# Designing a minibinder for a Paraburkholderia thioredoxin family protein

The target is a thioredoxin family protein from Paraburkholderia.

Target sequence: MKLTRMMPSALAALLFSMTAFAGTTAPFDQKMFDDLAHTGKPVIISVRAPWCPICKVQVPVEDSVMKSDAFKDVTLMTVDFDSQKDILKELNVSKQSAILVYKSGREVGRSIGDKNKDSIETLMKKAI

Starting binder: DIKKIIIIFYIFQAIKILQQIRQKLDLLKRNPGNPELRENIEEQLEELYEQLEEQIEIIKLLL

Here is the predicted structure of the unmutated complex.
Amino acid sequence: MKLTRMMPSALAALLFSMTAFAGTTAPFDQKMFDDLAHTGKPVIISVRAPWCPICKVQVPVEDSVMKSDAFKDVTLMTVDFDSQKDILKELNVSKQSAILVYKSGREVGRSIGDKNKDSIETLMKKAI
Amino acid sequence: DIKKIIIIFYIFQAIKILQQIRQKLDLLKRNPGNPELRENIEEQLEELYEQLEEQIEIIKLLL
Repeated sequence: MKLTRMMPSALAALLFSMTAFAGTTAPFDQKMFDDLAHTGKPVIISVRAPWCPICKVQVPVEDSVMKSDAFKDVTLMTVDFDSQKDILKELNVSKQSAILVYKSGREVGRSIGDKNKDSIETLMKKAI
Repeated sequence: DIKKIIIIFYIFQAIKILQQIRQKLDLLKRNPGNPELRENIEEQLEELYEQLEEQIEIIKLLL
């Protein structure tokens, strides 16, 4: 999306400016995961592959949830199923399309192959 | 006084934005060798700075 910064018009400025906060998405990094866990910050793990049809359904749902204000303090970390097998082994994940939720360094939920928007959102909400 | 109440609301909004900016900068500080994280956070910071500027401009209009 191009950076089009619009100054509020005189009418829009008289209403209310709304804040829009969002969570952070980044590739999985062990140091970052350990730091977030140690400081008690929630983390969501999204295991993806470019050839994965279920992932194509999951990613837009995950992105939408992460853009909500409720998730502003949540980090979603992406794990590539093909190139990060050692991470998958540590997480005890054997399939792409897995979503794992960590709160205060502890896993509080996971799913594999979930395509349902409501159940994905319910799982991710365990982070908050 | 309604004007004061509105100003206080925008001050609280600005404080929330500043807290978010601090959180994002802390993530960068703690993870300096992650260029994709840096790119994503720099995008978010740009949006947060815009939001903060908007709150400050509204406060200035009400003073």

Every structure and outcome here comes from computation, so the verdicts reflect predicted interfaces and no measured affinities.

## 1. What does K24I do in the binder's first helix?

Result: The swap is predicted to impair binding severely compared with the starting design, our first reference.

Binder K24 hydrogen-bonds to the target's T24 and to the backbone of its A22. Isoleucine has no polar group to make these bonds, and the mutant cannot be placed reliably on the target. The lysine's long reach and polar tip probably help anchor the helix.

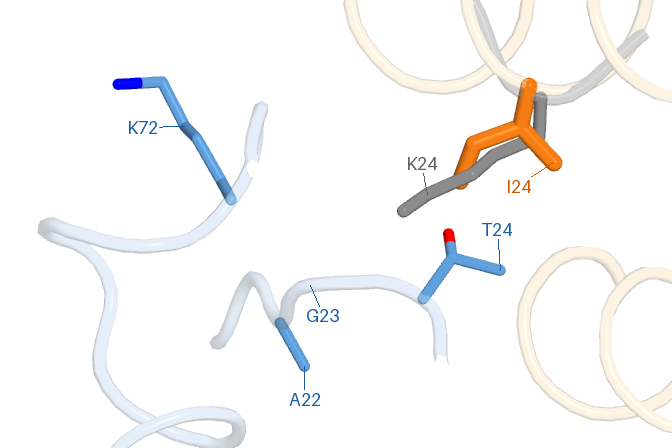
K24I overlaid on the reference pose near target A22, G23, T24 and K72, with the old side chain in gray, the new one in orange and target residues in blue. Dashes in these pictures mark polar contacts in a single prediction; the text follows the consensus of the predictions, so the two can differ.

## 2. How does L37K fare in the second helix?

Result: The predicted effect is strongly negative.

Binder L37 rests against target A26 and M32, both nonpolar. With lysine there, the prediction finds no dependable binding arrangement. A likely reason is the cost of pushing a charge into a greasy patch that leucine suits well.

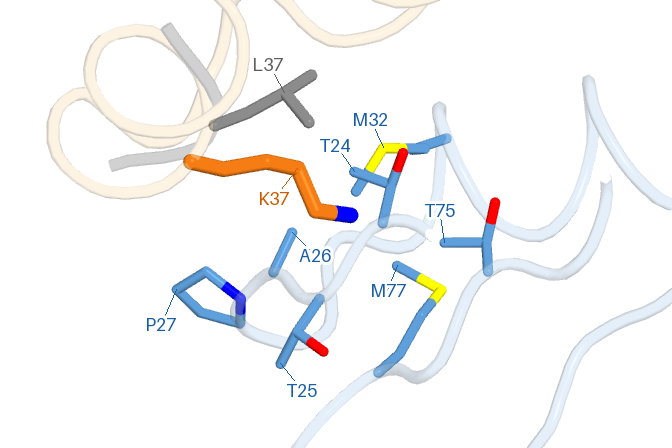
L37K overlaid on the reference pose, with target residues including A26, P27 and M32.

## 3. What happens with E50A?

Result: Predicted binding stays about the same.

Neither glutamate nor alanine at this second-helix position keeps a steady contact with the target. Binder I41 picks up a contact with target T24, but without a clear benefit, so the reference stays.

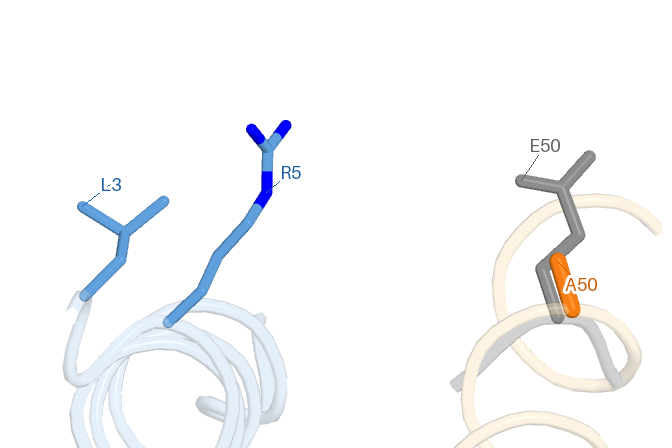
E50A shown with target L3 and R5.

## 4. What about R30N together with E36R?

Result: The pair is predicted to impair binding sharply.

Binder R30, in the first helix, only grazes target D35 and T39, while E36, in the connecting loop, leans on target P27. The mutant has no trustworthy pose. It removes a positive charge near an aspartate and reverses a charge in the loop, and either swap could be responsible.

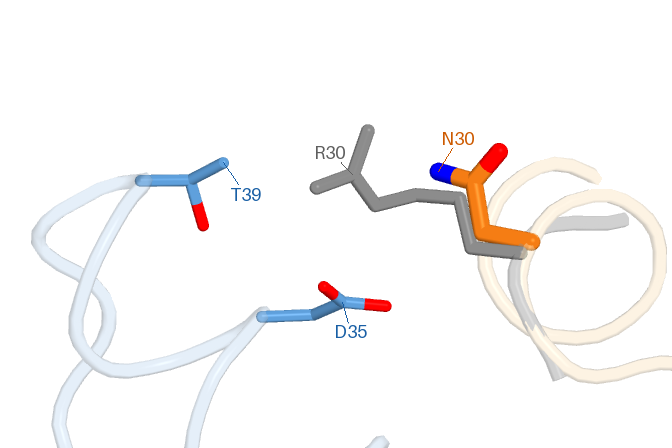
R30N overlaid on the reference pose beside target D35 and T39.

## 5. What does E50Q do?

Result: The predicted effect is neutral.

Glutamine keeps roughly the shape of glutamate without its charge, and it too forms no lasting target contact. Together with E50A, this suggests that the interface asks little of binder position 50.

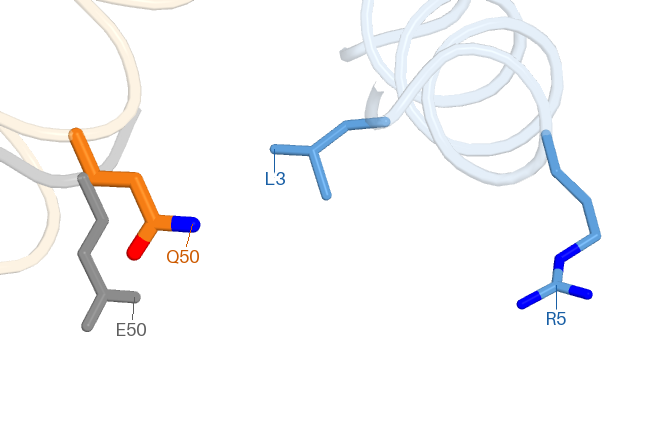
E50Q shown with target L3 and R5.

## 6. How does L48Y fare in the second helix?

Result: This swap is predicted to improve binding, and the mutant becomes the reference.

Binder L48 lies against target F21. Tyrosine keeps that contact and adds a hydrogen bond to the backbone of target A22. Elsewhere, binder I41 gains a contact with target T24, while Q44 loses its hydrogen bond to that residue. Tyrosine plausibly suits the site because it offers both a ring for the phenylalanine and a hydroxyl for the neighboring backbone.

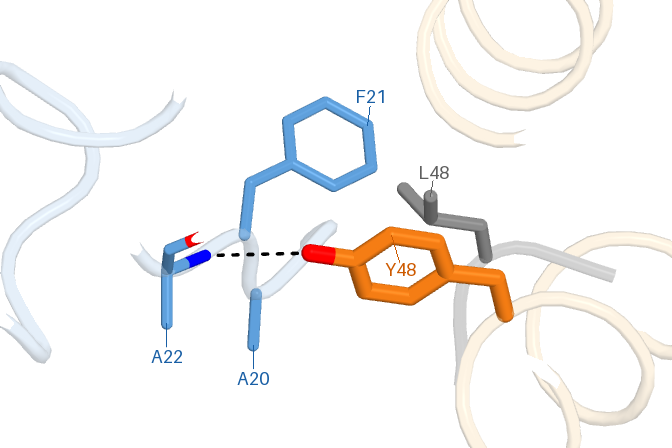
L48Y beside target A20, F21 and A22.

## 7. What happens when K16E is combined with Q44L?

Result: The predicted effect is positive, and both swaps join L48Y in the reference.

In the first helix, binder position 16 touches target F21 as either lysine or glutamate. In the second, Q44 hydrogen-bonds to the backbone of target A22 and G23, whereas leucine only brushes A22, G23 and T24. Contacts also appear between binder Q13 and target T19, binder L27 and target M32, and binder N40 and target T25.

Slightly closer seating of the helices may outweigh the lost hydrogen bonds, but neither swap can be credited on its own.

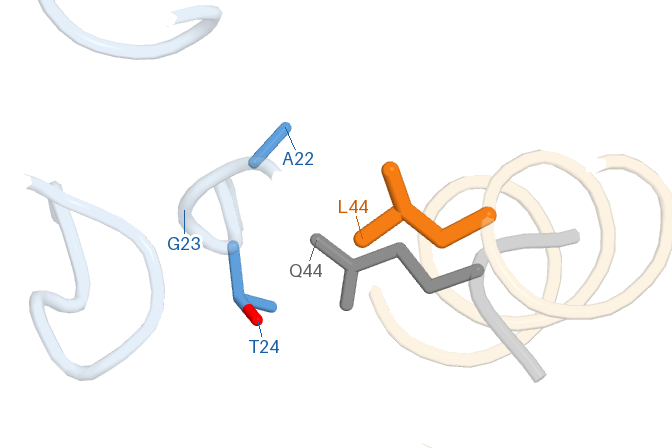
Q44L beside target A22, G23 and T24.

## 8. What does Y10K do in the first helix?

Result: Predicted binding is essentially unchanged.

In this reference, binder Y10 makes only glancing contact with target L15. Lysine hydrogen-bonds to both the side chain and the backbone of target S17, while binder N40 loses its close fit against target T25. Exposed hydrogen bonds compete with water, which may be why these bring no net gain. Y10 stays.

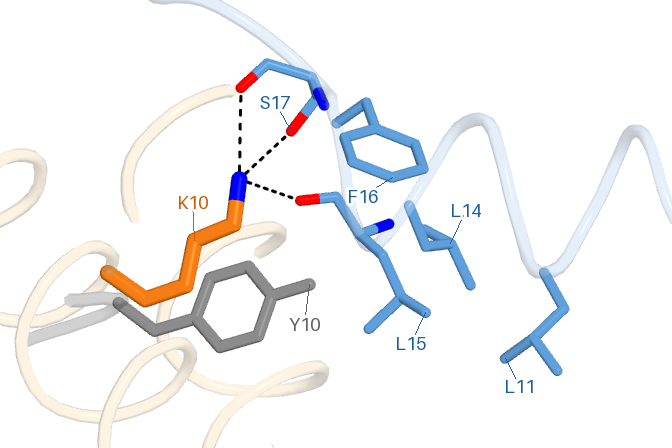
Y10K with the target stretch that includes L14, L15 and S17.

## 9. How does I58V fare?

Result: The swap makes little difference to predicted binding.

Binder I58, late in the second helix, has no consistent target contact in this reference, and neither does valine. Trimming one carbon seems to be tolerated, and the swap is not kept.

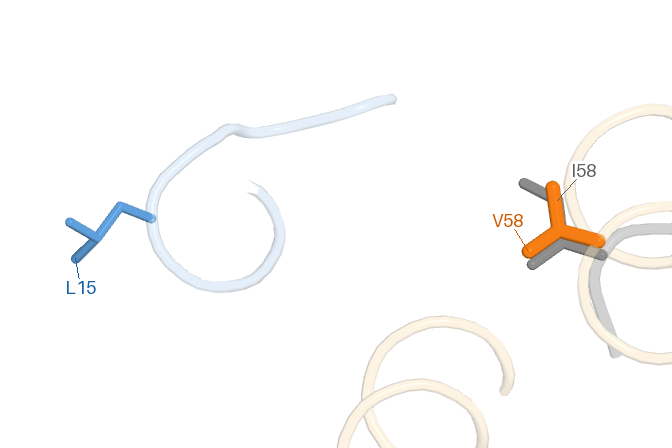
I58V shown with target L15.

## 10. What about Q20W in the first helix?

Result: The mutant is predicted to impair binding.

Binder Q20 lies against target F21 and K72 and hydrogen-bonds to D73. Tryptophan touches these same residues but loses the hydrogen bond. The contacts of binder L27 with target M32 and of binder N40 with target T25 also disappear. The site seems to prefer a slim polar side chain to a bulky ring.

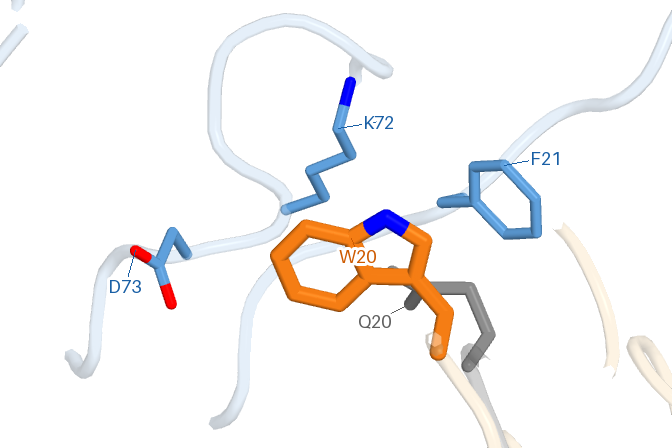
Q20W among target F21, K72 and D73.

## 11. What does K24W do?

Result: The predicted effect is negative, and large.

In the current reference, binder K24 hydrogen-bonds to target T24 and to the backbone of A22 and K72. Tryptophan gives up these bonds and lies against target G23 and T24, and the binder shifts. Binder L27 trades target T24 for L36, and binder N40 loses its close fit against target T25.

Both isoleucine and tryptophan fare badly here, which suggests that nonpolar surface cannot replace the lysine's hydrogen bonds.

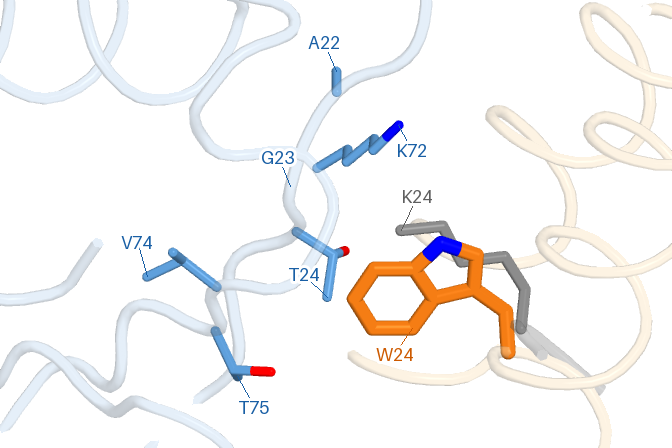
K24W with target residues including A22, G23, T24 and K72.

## 12. What happens with I17H and L37F together?

Result: Predicted binding falls steeply.

Binder I17, in the first helix, contacts target T19 and F21, but histidine retains only F21. At position 37, phenylalanine keeps leucine's contacts with target A26 and M32 and also reaches T24.

The binder moves, gaining a salt bridge from its E16 to target K72 and a hydrogen bond from its Q23 to target D73. However, binder E36 leaves target P27, and binder N40 loses both its packing and its backbone hydrogen bond with target T25. Either new ring could be disturbing the fit.

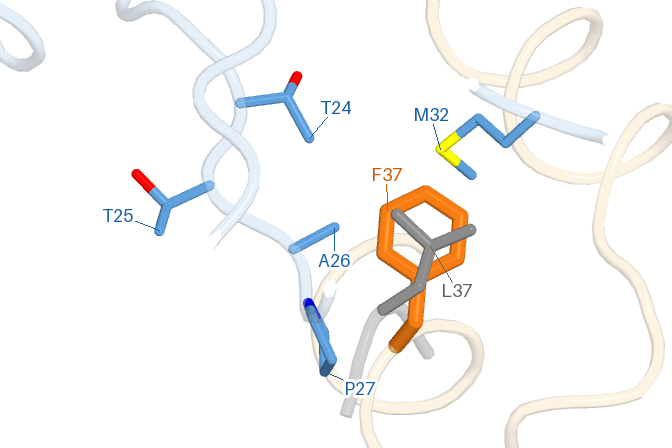
L37F with target residues including T24, A26 and M32.

## 13. How do E16P and L62V fare as a pair?

Result: Together they are predicted to impair binding greatly.

Binder E16 touches target F21, while L62, at the end of the second helix, has no steady partner on the target. The mutant yields no reliable pose. Proline is the likelier cause, since it lacks the backbone NH a helix needs and sits next to the interface residue I17, though the pair does not isolate it.

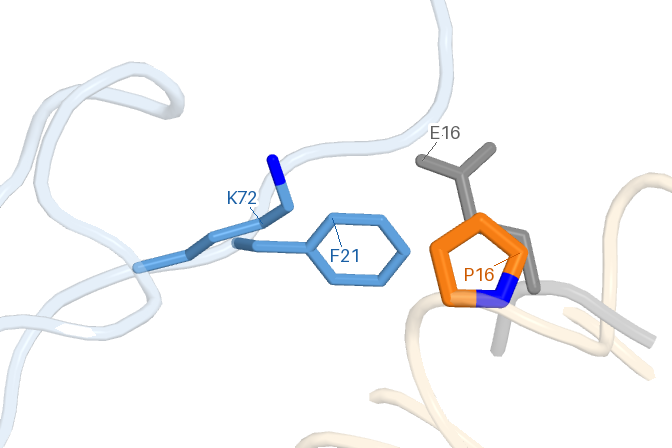
E16P overlaid on the reference pose near target F21 and K72.

## 14. What does N34I do in the connecting loop?

Result: The swap is predicted to improve binding, and it is carried into the reference.

Binder N34 only skims target P27, D29 and M32. Isoleucine settles against D29 and M32. Its branched, nonpolar side chain probably extends the hydrophobic cluster that binder L27 and L37 already form around the target's methionine.

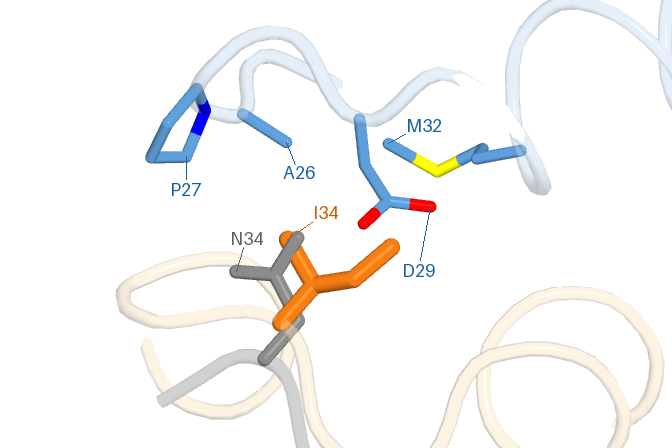
N34I beside target A26, P27, D29 and M32.

## 15. What about P35A, next along the loop?

Result: The predicted effect is negligible.

Binder P35 has a faint contact with target P27. Alanine has no steady contact, but the neighboring I34 now reaches P27. The loop seems to manage without proline's rigidity, and the reference stays as it is.

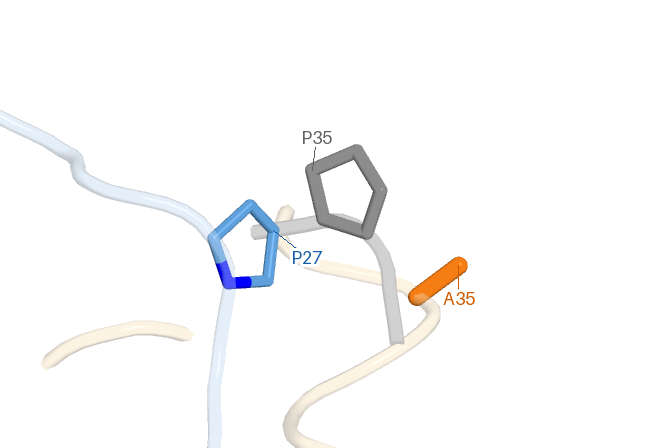
P35A beside target P27.

## 16. How does E16T fare?

Result: Predicted binding holds level.

Threonine at binder position 16 touches target F21 just as glutamate does, and binder I34 gains a contact with target P27. Lysine, glutamate and threonine have all made the F21 contact, so a particular charge seems unnecessary for it. E16 is retained.

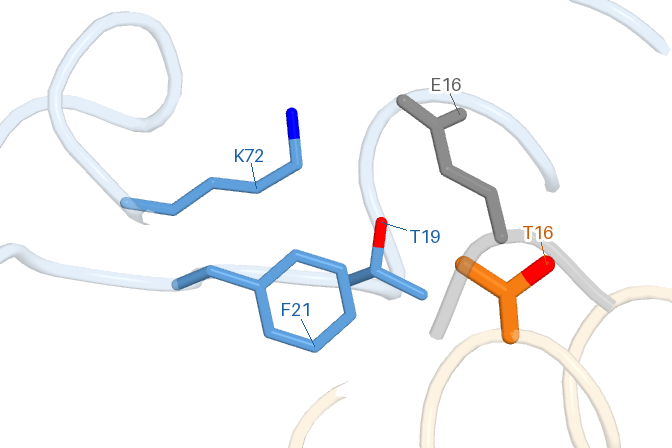
E16T with target T19, F21 and K72.

## 17. What does I6V do early in the first helix?

Result: No clear change in binding is predicted.

Binder I6 just grazes target A10 and L14, and the shorter valine keeps no regular contact. This edge contact apparently contributes little, and the swap is not carried forward.

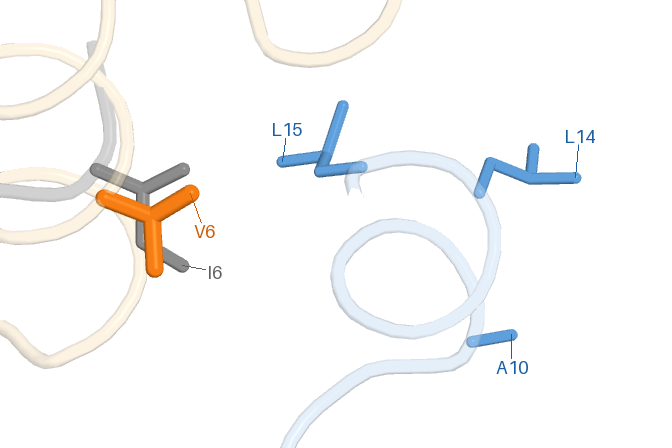
I6V near target A10, L14 and L15.

## 18. What happens with Y10G?

Result: The predicted effect is heavily negative.

In the current reference, binder Y10 lies against target A13, L14 and S17 and hydrogen-bonds to the backbone of A13 and L14. With glycine, the binder has no dependable placement.

Lysine was tolerated here in an earlier reference, so the ring itself may not be essential. Glycine removes the side chain altogether and also tends to destabilize helices, and either effect could explain the loss.

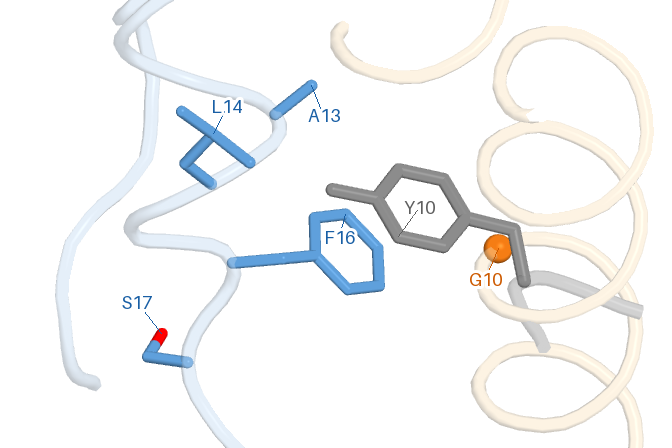
Y10G overlaid on the reference pose beside target A13, L14, F16 and S17.

## 19. What about I34N together with N40E?

Result: This mutant is predicted to impair binding drastically.

Binder I34 contacts target D29 and M32, and N40, in the second helix, hydrogen-bonds to the backbone of target T25. After the swaps, no convincing pose remains.

Going back to N34 should give up the gain from mutant 14, but earlier references were placed on the target with that asparagine. This points to N40E as the main cause of the lost pose. Glutamate is longer, charged and unable to donate a side-chain hydrogen bond, so it may be a poor partner for the target's strand.

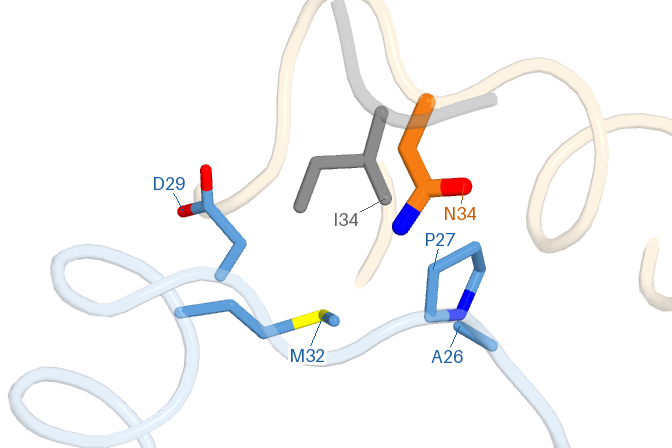
I34N overlaid on the reference pose near target A26, P27, D29 and M32.

## The final design

The best design is mutant 14, which carries K16E, N34I, Q44L and L48Y. It is predicted to bind far better than the starting design, and its modelled interface is confident.

Final binder: DIKKIIIIFYIFQAIEILQQIRQKLDLLKRNPGIPELRENIEELLEEYYEQLEEQIEIIKLLL

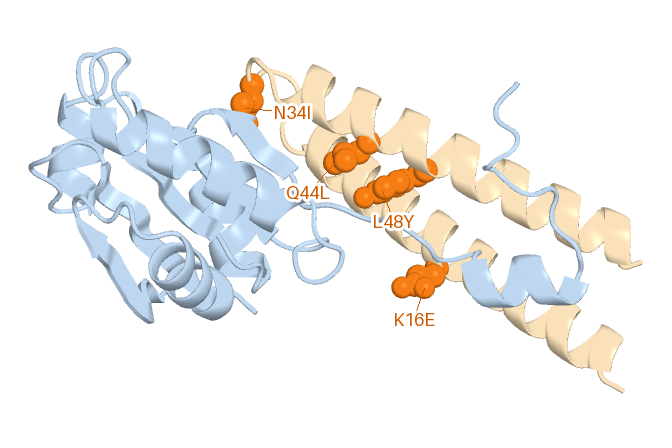
The final complex, with the target in pale blue, the binder in pale orange and the side chains that differ from the start as orange spheres.

## What this target wants from a binder

The predictions favor nonpolar contacts around the target's F21 and M32. Near F21, binder I17 and Y48 supply hydrophobic surface, and the tyrosine also bonds to the backbone of target A22. Near M32, the favored side chains are aliphatic: binder L27, I34 and L37.

Between these patches, the predictions favor polar side chains with the right reach. Binder K24 bonds to target T24 and the nearby backbone, Q20 to target D73, and N40 to the backbone of target T25. Not every hydrogen bond is needed, since L44 is favored when paired with E16. At the edges, binder R30 forms a salt bridge with target D35, and position 10 appears to need a substantial side chain such as tyrosine or lysine.

Binder positions 6, 35, 50 and 58 tolerate the modest swaps tried, and position 16 accepts threonine. The predictions argue against nonpolar or bulky replacements for K24, tryptophan at 20, lysine at 37, glycine at 10 and probably glutamate at 40. They also disfavor the pairs R30N with E36R, I17H with L37F, and E16P with L62V, although the share of each swap remains unresolved.